Scientist: The target is a BrnT family toxin from Alphaproteobacteria: MDDRWTWDPIKAERNLAKHRVSFELAALVFQDPMQLTFDDPERSEMRFRTLGSVGGAVLVVAHTCPTETEPGRIISARRATPRERRMYHEKP

The starting design is a 63-residue minibinder: MSDKEFMKWASKEYRKFVRRLEKGEASLEDMLELAEEFRKKSKSKMLAKFFINKLRTAVYFYL

Structure prediction before any mutation:
């Protein structure tokens, strides 16, 4: 188990309805050794976006960073755009 | 270094590194050196992993 991720269940329901991506699936992105992680400076140093593959789909997950004392939180998740998929699959 | 202190320090170092990459003044070797500092100074493997992954992501797009 050792799952370091948590989330607001109301946000998870809204995200599933809007984007058709469950937060359970989104959490699997962090097991992708090829994941790409970007800064989200407009929000805070505690917020990031991670791009990764789960079951052949490339997802973009907005999240906080887990620490020794607190789990990371998943805030939103969606499928990658064609441009983001190219970023993930193809080196420029 | 506490996790909060590490996150502040590592974010600053990351931004400095990205600016050097944008100017063509950083190398893969510079990325590897900074990644090792992240590993050494973080008490949390997860925190180090995410910040190292940010470095790797930056190199991927600029080099």
């Amino acid at each position: 188990m050792d799952d370091r991720w948590t989330w607001d269940p109301i946000k998870a329901e809204r995200n599933l309805a809007k984007h058709r991506v469950s937060f359970e699936l989104a959490a699997l992105v962090f097991q992708d050794p090829m994941q790409l992680t970007f800064d989200d400076p407009e929000r805070s140093e505690m917020r990031f976006r991670t791009l990764g593959s789960v079951g052949g789909a490339v997802l973009v997950v907005a999240h906080t960073c887990p620490t020794e004392t607190e789990p990371g939180r998943i805030i939103s998740a969606r499928r990658a755009t064609p441009r983001e998929r190219r970023m993930y699959h193809e080196k420029p | 270094m506490s996790d909060k202190e590490f996150m502040k320090w590592a974010s600053k170092e990351y931004r400095k590194f990205v600016r050097r990459l944008e100017k063509g003044e950083a190398s893969l070797e510079d990325m590897l050196e900074l990644a090792e500092e992240f590993r050494k100074k973080s008490k949390s493997k997860m925190l180090a992993k995410f910040f190292i992954n940010k470095l790797r992501t930056a190199v991927y797009f600029y080099l």

Where do they meet?

Colleague: The binder's third helix lies across the target's strand residues L36 to D39 and F48, between a loop at C65 to E68 and the region from M87 to P92. All structures and binding outcomes here are computed, not measured.

Scientist: The first step is in helix 3. Does the K45F variant lose affinity for the target?

Colleague: No, predicted affinity is preserved. K45 only grazes the target's E68, and phenylalanine finds no lasting partner. The starting design remains the incumbent, the best so far.

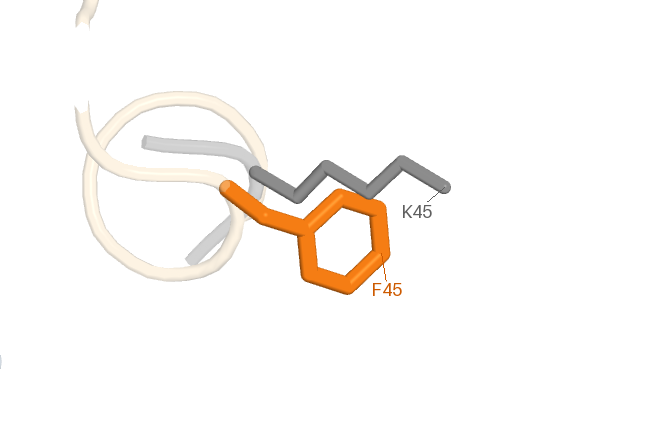
K45F, with the old side chain gray and the new one orange; target residues, otherwise blue, are too distant to draw. These views use one predicted model apiece and draw its polar contacts as dashes; the description keeps to bonds found in a majority of the models.

Scientist: Would the binder bind better or worse after S44Y, K49Y and Y60D?

Colleague: Neither, it's predicted to be similar, though in a different pose. Position 44 leaves the target's E68, and position 49 moves from the target's F30 to T67 and E68. D60 loses tyrosine's hydrogen bonds to the target backbone at M87, E90 and K91. The incumbent stays.

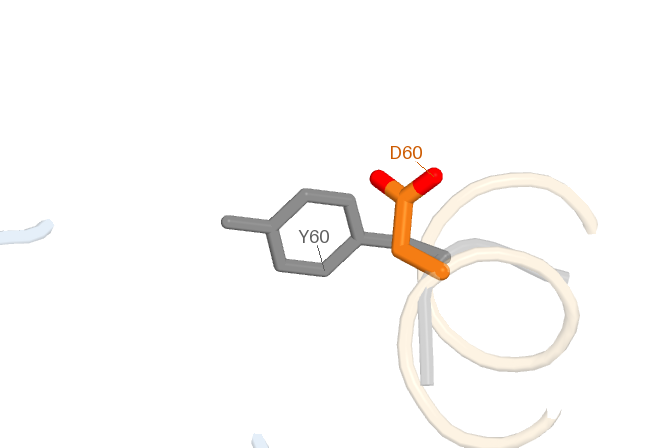
Y60D, with the old binder laid onto the new pose and no target residue near enough to draw.

Scientist: Tell me if F51L with F61M compromises binding.

Colleague: No, modelled binding is intact. Leucine still rests on the target's F48, while methionine keeps the target's M87 but not F38 or P92. Neither replacement is carried forward.

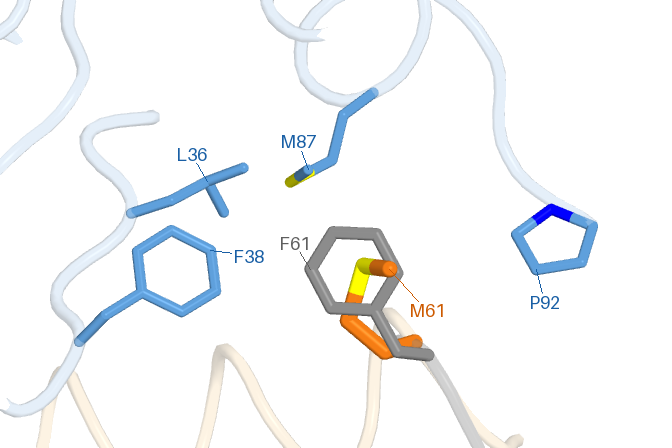
F61M beside the target's L36, F38, M87 and P92.

Scientist: How's binding affected by F61Y?

Colleague: It isn't, really, in the prediction. F61 sits against the target's F38, M87 and P92, but the variant's placement is too uncertain to say what tyrosine does. The incumbent stands.

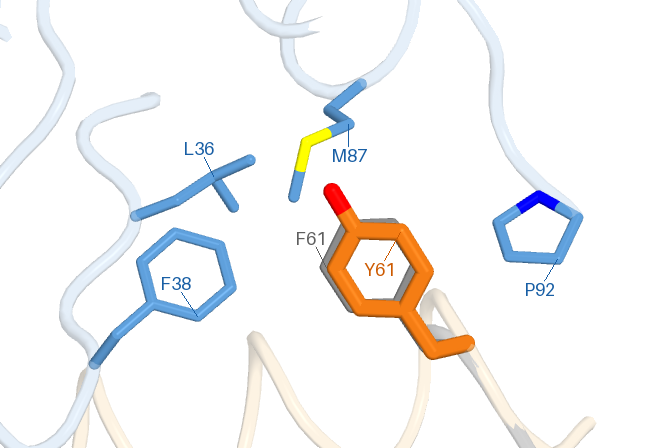
F61Y with the target's L36, F38, M87 and P92.

Scientist: Does the variant with M46I and F61M lose affinity?

Colleague: No, it gains predicted affinity and becomes the incumbent. Early in helix 3, the binder's M46 touches the target's P66; isoleucine also reaches D2, R4 and E68. M61 keeps phenylalanine's partners. A branched side chain may fit those loops better, though neither replacement is tested alone.

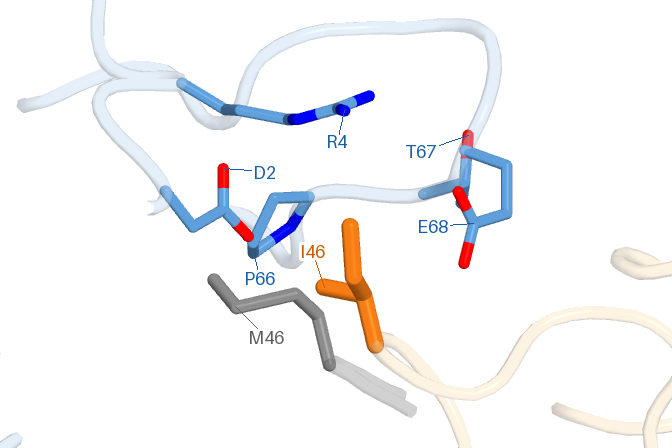
M46I among the target's D2, R4, P66, T67 and E68.

Scientist: Would binding be better or worse after M7V, F50R and M61S?

Colleague: Far worse, the prediction says. In the incumbent, M7 meets the target's M46, F50 its H63 and C65, and M61 its F38, M87 and P92. The variant can't be placed reliably, so lost nonpolar packing is only a plausible explanation. None is kept.

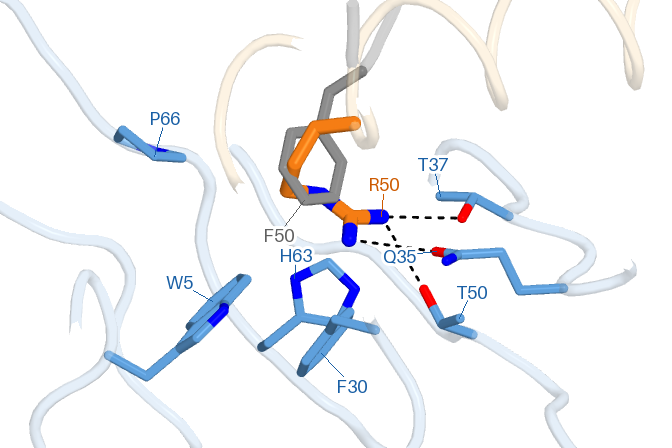
F50R near the target's W5, F30, T37, H63 and P66.

Scientist: Tell me if M7K, L32Y and K54L together compromise binding.

Colleague: They don't; they strengthen predicted binding, and all are kept. K54 forms a salt bridge with the target's D39; leucine gives that up, retains the target's T37 and F48, and adds F38. K7 still touches the target's M46, and position 32, in helix 2, stays off the interface. Leucine plausibly suits these aromatic strand residues, but its contribution isn't isolated.

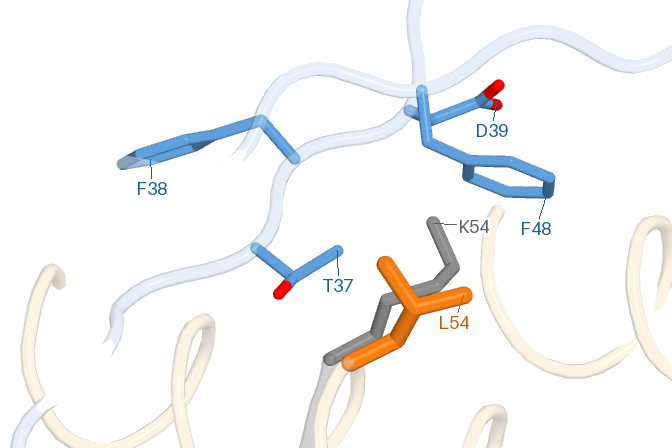
K54L facing the target's T37, F38, D39 and F48.

Scientist: How's binding affected by Y14N, in helix 1?

Colleague: Positively, as modelled, giving a new incumbent. Tyrosine leans on the target's D39, whereas asparagine has no stable contact. Elsewhere, I46 gains the target's R4 and F51 its F48. Removing the ring may let helix 3 settle better.

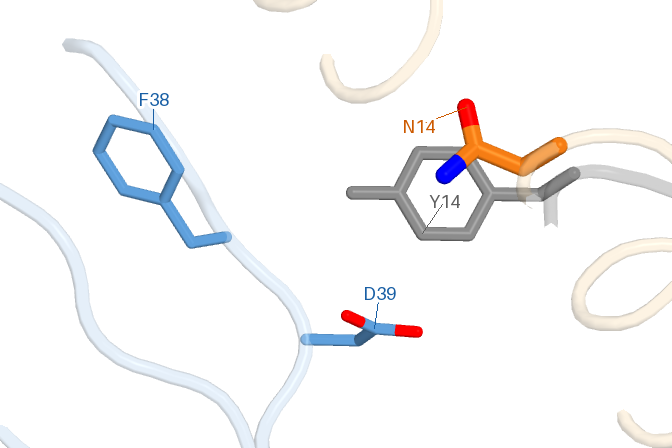
Y14N near the target's F38 and D39.

Scientist: Does the F50A variant lose affinity?

Colleague: Yes, predicted affinity is lost. The ring nestles among the target's T37, F48, H63, C65 and P66, while alanine scarcely reaches C65. That probably leaves a hollow unfilled, and the incumbent stays.

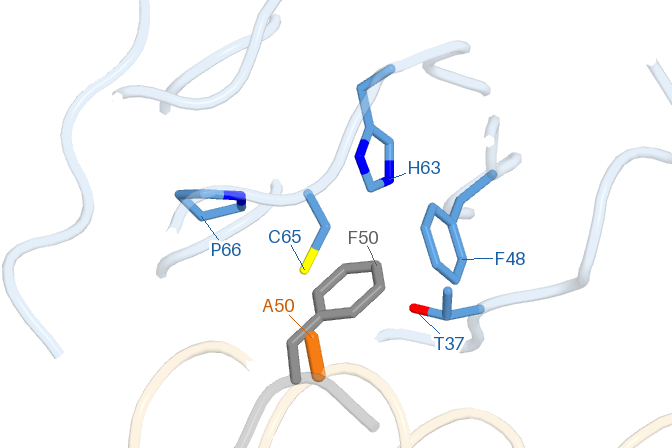
F50A among the target's T37, F48, H63, C65 and P66.

Scientist: Would the binder bind better or worse after N53Y?

Colleague: Worse, by the prediction. Midway along helix 3, asparagine hydrogen-bonds to the target's T37; tyrosine lies against its Q35 instead. R56 gains a bond to the target's P33 backbone, apparently too little compensation, so N53 stays.

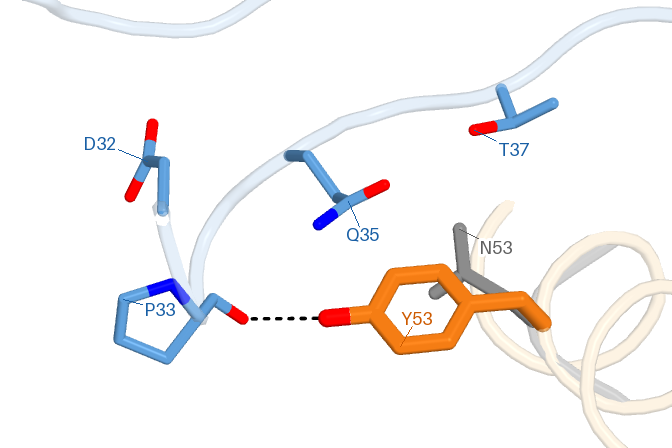
N53Y beside the target's D32, P33, Q35 and T37.

Scientist: Tell me if I46Y, M61R and L63A compromise binding.

Colleague: Yes, predicted binding is severely compromised. Y46 keeps the target's R4 and P66 but loses T67 and E68, and R61 holds only the target's F38. The terminal residue loses its backbone hydrogen bond to the target's K91, and Y60 its bonds to the target's M87 and Y88. Both ends of helix 3 seem loosened, and the set is dropped.

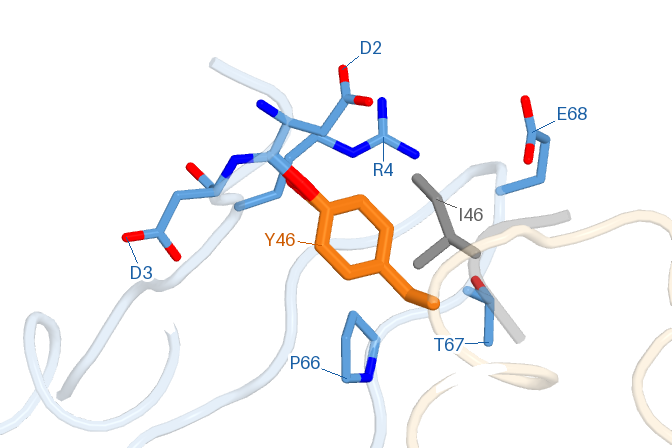
I46Y with the target's R4, P66, T67 and E68.

Scientist: How's binding affected by K7D?

Colleague: Negatively, in the model. This helix 1 lysine now rests on the target's C65, and aspartate instead forms a salt bridge with its R47. That looks favorable, so the contacts don't explain the result. K7 stays.

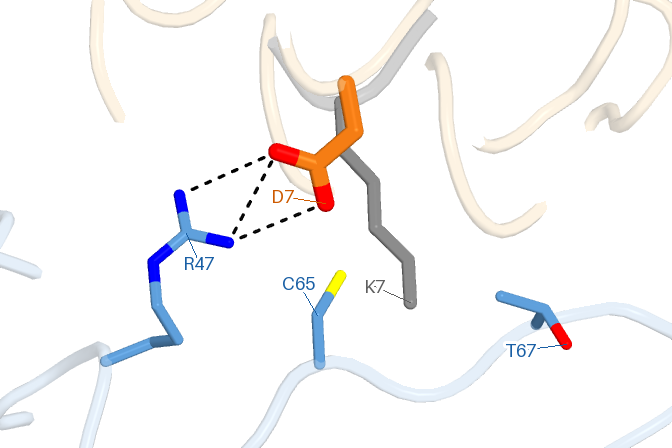
K7D near the target's R47, C65 and T67.

Scientist: Does the variant with D3L and M61R lose affinity?

Colleague: Yes, computed affinity falls. The binder's D3 only brushes the target's T67, and leucine packs against it. But R61 again loses the target's M87 and P92, suggesting that charge suits this nonpolar patch poorly, although arginine is never tried alone. Neither is kept.

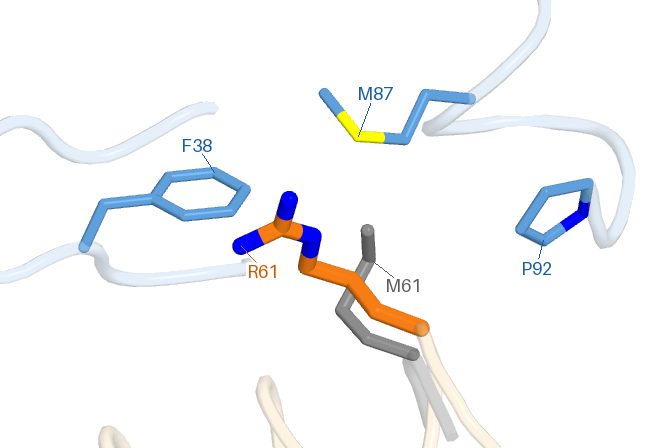
M61R facing the target's F38, M87 and P92.

Scientist: Would binding be better or worse after F50H?

Colleague: Better, as predicted, and it becomes the incumbent. Histidine keeps the target's C65 and P66, exchanges T37, F48 and H63 for D3 and W5, and hydrogen-bonds to that D3. The binder's K49 also gains a salt bridge there, and S11 bonds to the target's D39. A polar ring seems to fill space while engaging the acid.

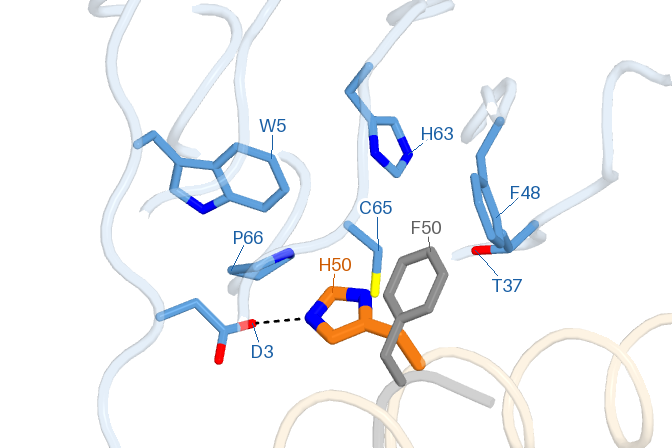
F50H among the target's D3, W5, T37, F48, H63, C65 and P66.

Scientist: Tell me if K7F compromises binding.

Colleague: Yes, predicted binding falls sharply. Lysine now hardly reaches the target's M46, while phenylalanine presses on both that residue and F48. However, S11 loses its bond to the target's D39, and H50 its hold on the target's D3. The ring may push these polar pairs out of alignment. The incumbent stands.

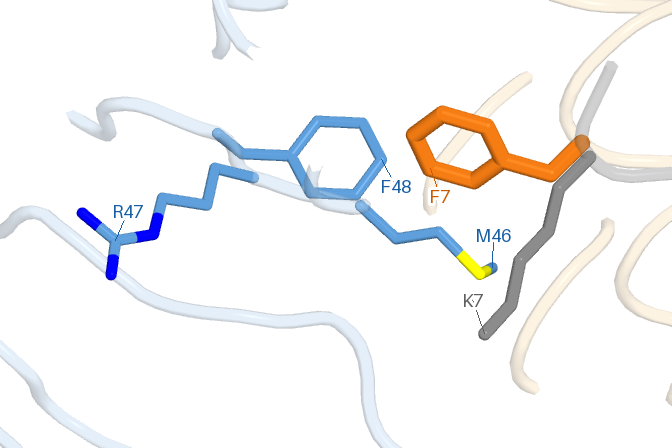
K7F beside the target's M46, R47 and F48.

Scientist: How's binding affected by N14H with Y60N?

Colleague: Very negatively, in the prediction. Either residue at 14 merely skims the target's D39. Y60 lies against the target's L36 and K91 and bonds to its M87 and Y88 backbone, whereas the shorter asparagine makes only glancing contacts. The binder's S11, S44 and K49 also lose polar links. Losing tyrosine is the likelier cause, though this step doesn't separate the two. Neither is kept.

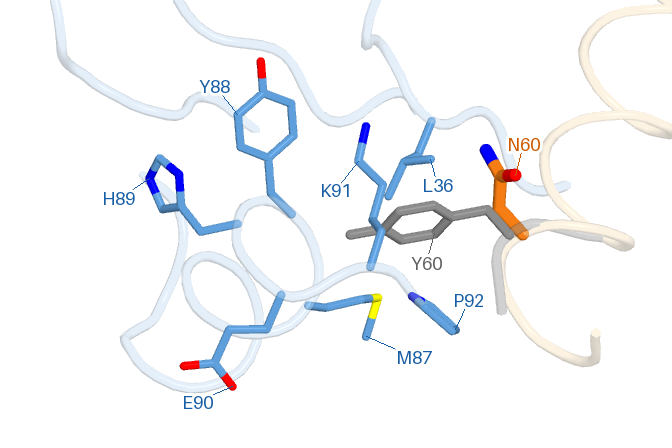
Y60N with the target's L36 and M87 through P92.

Scientist: Which design is best overall?

Colleague: The incumbent carrying M7K, Y14N, L32Y, M46I, F50H, K54L and F61M. It has a confidently modelled interface and is predicted to bind far better than the start: MSDKEFKKWASKENRKFVRRLEKGEASLEDMYELAEEFRKKSKSKILAKHFINLLRTAVYMYL

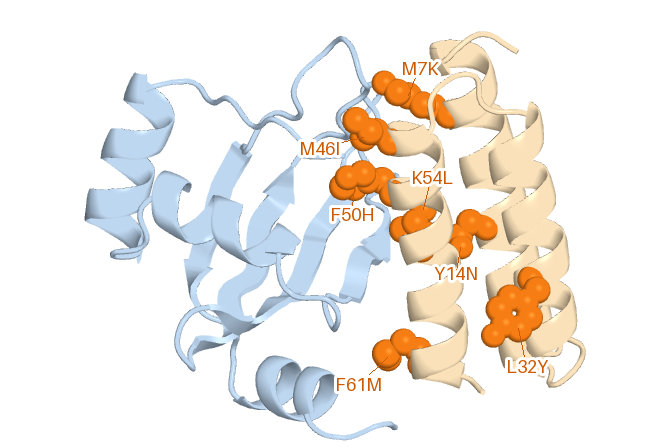
The final complex, with the target pale blue, the binder pale orange and the changed side chains as orange spheres.

Scientist: So what does this target want from a binder?

Colleague: The predictions favor a helix with a largely nonpolar face. Branched I46 and L47 cover the target's C65 to E68 loop, F51, L54 and T57 cover its strands, and M61 meets its F38, M87 and P92. Several of these arrive in combined replacements, so their individual worth is inferred.

They also favor well-placed polar groups: a histidine ring at 50 and lysine at 49 for the target's D3, S11 and R15 for its D39, and S44 for its E68. Asparagine beats tyrosine at both 14 and 53. In this pose, tyrosine at 60 reaches the target's backbone; its loss is tolerated only in a variant that sits differently.

The predictions argue against alanine at 50, aspartate or phenylalanine at 7 and, less certainly, arginine at 61. An added contact can come at the expense of others, so each replacement is best judged across the whole interface.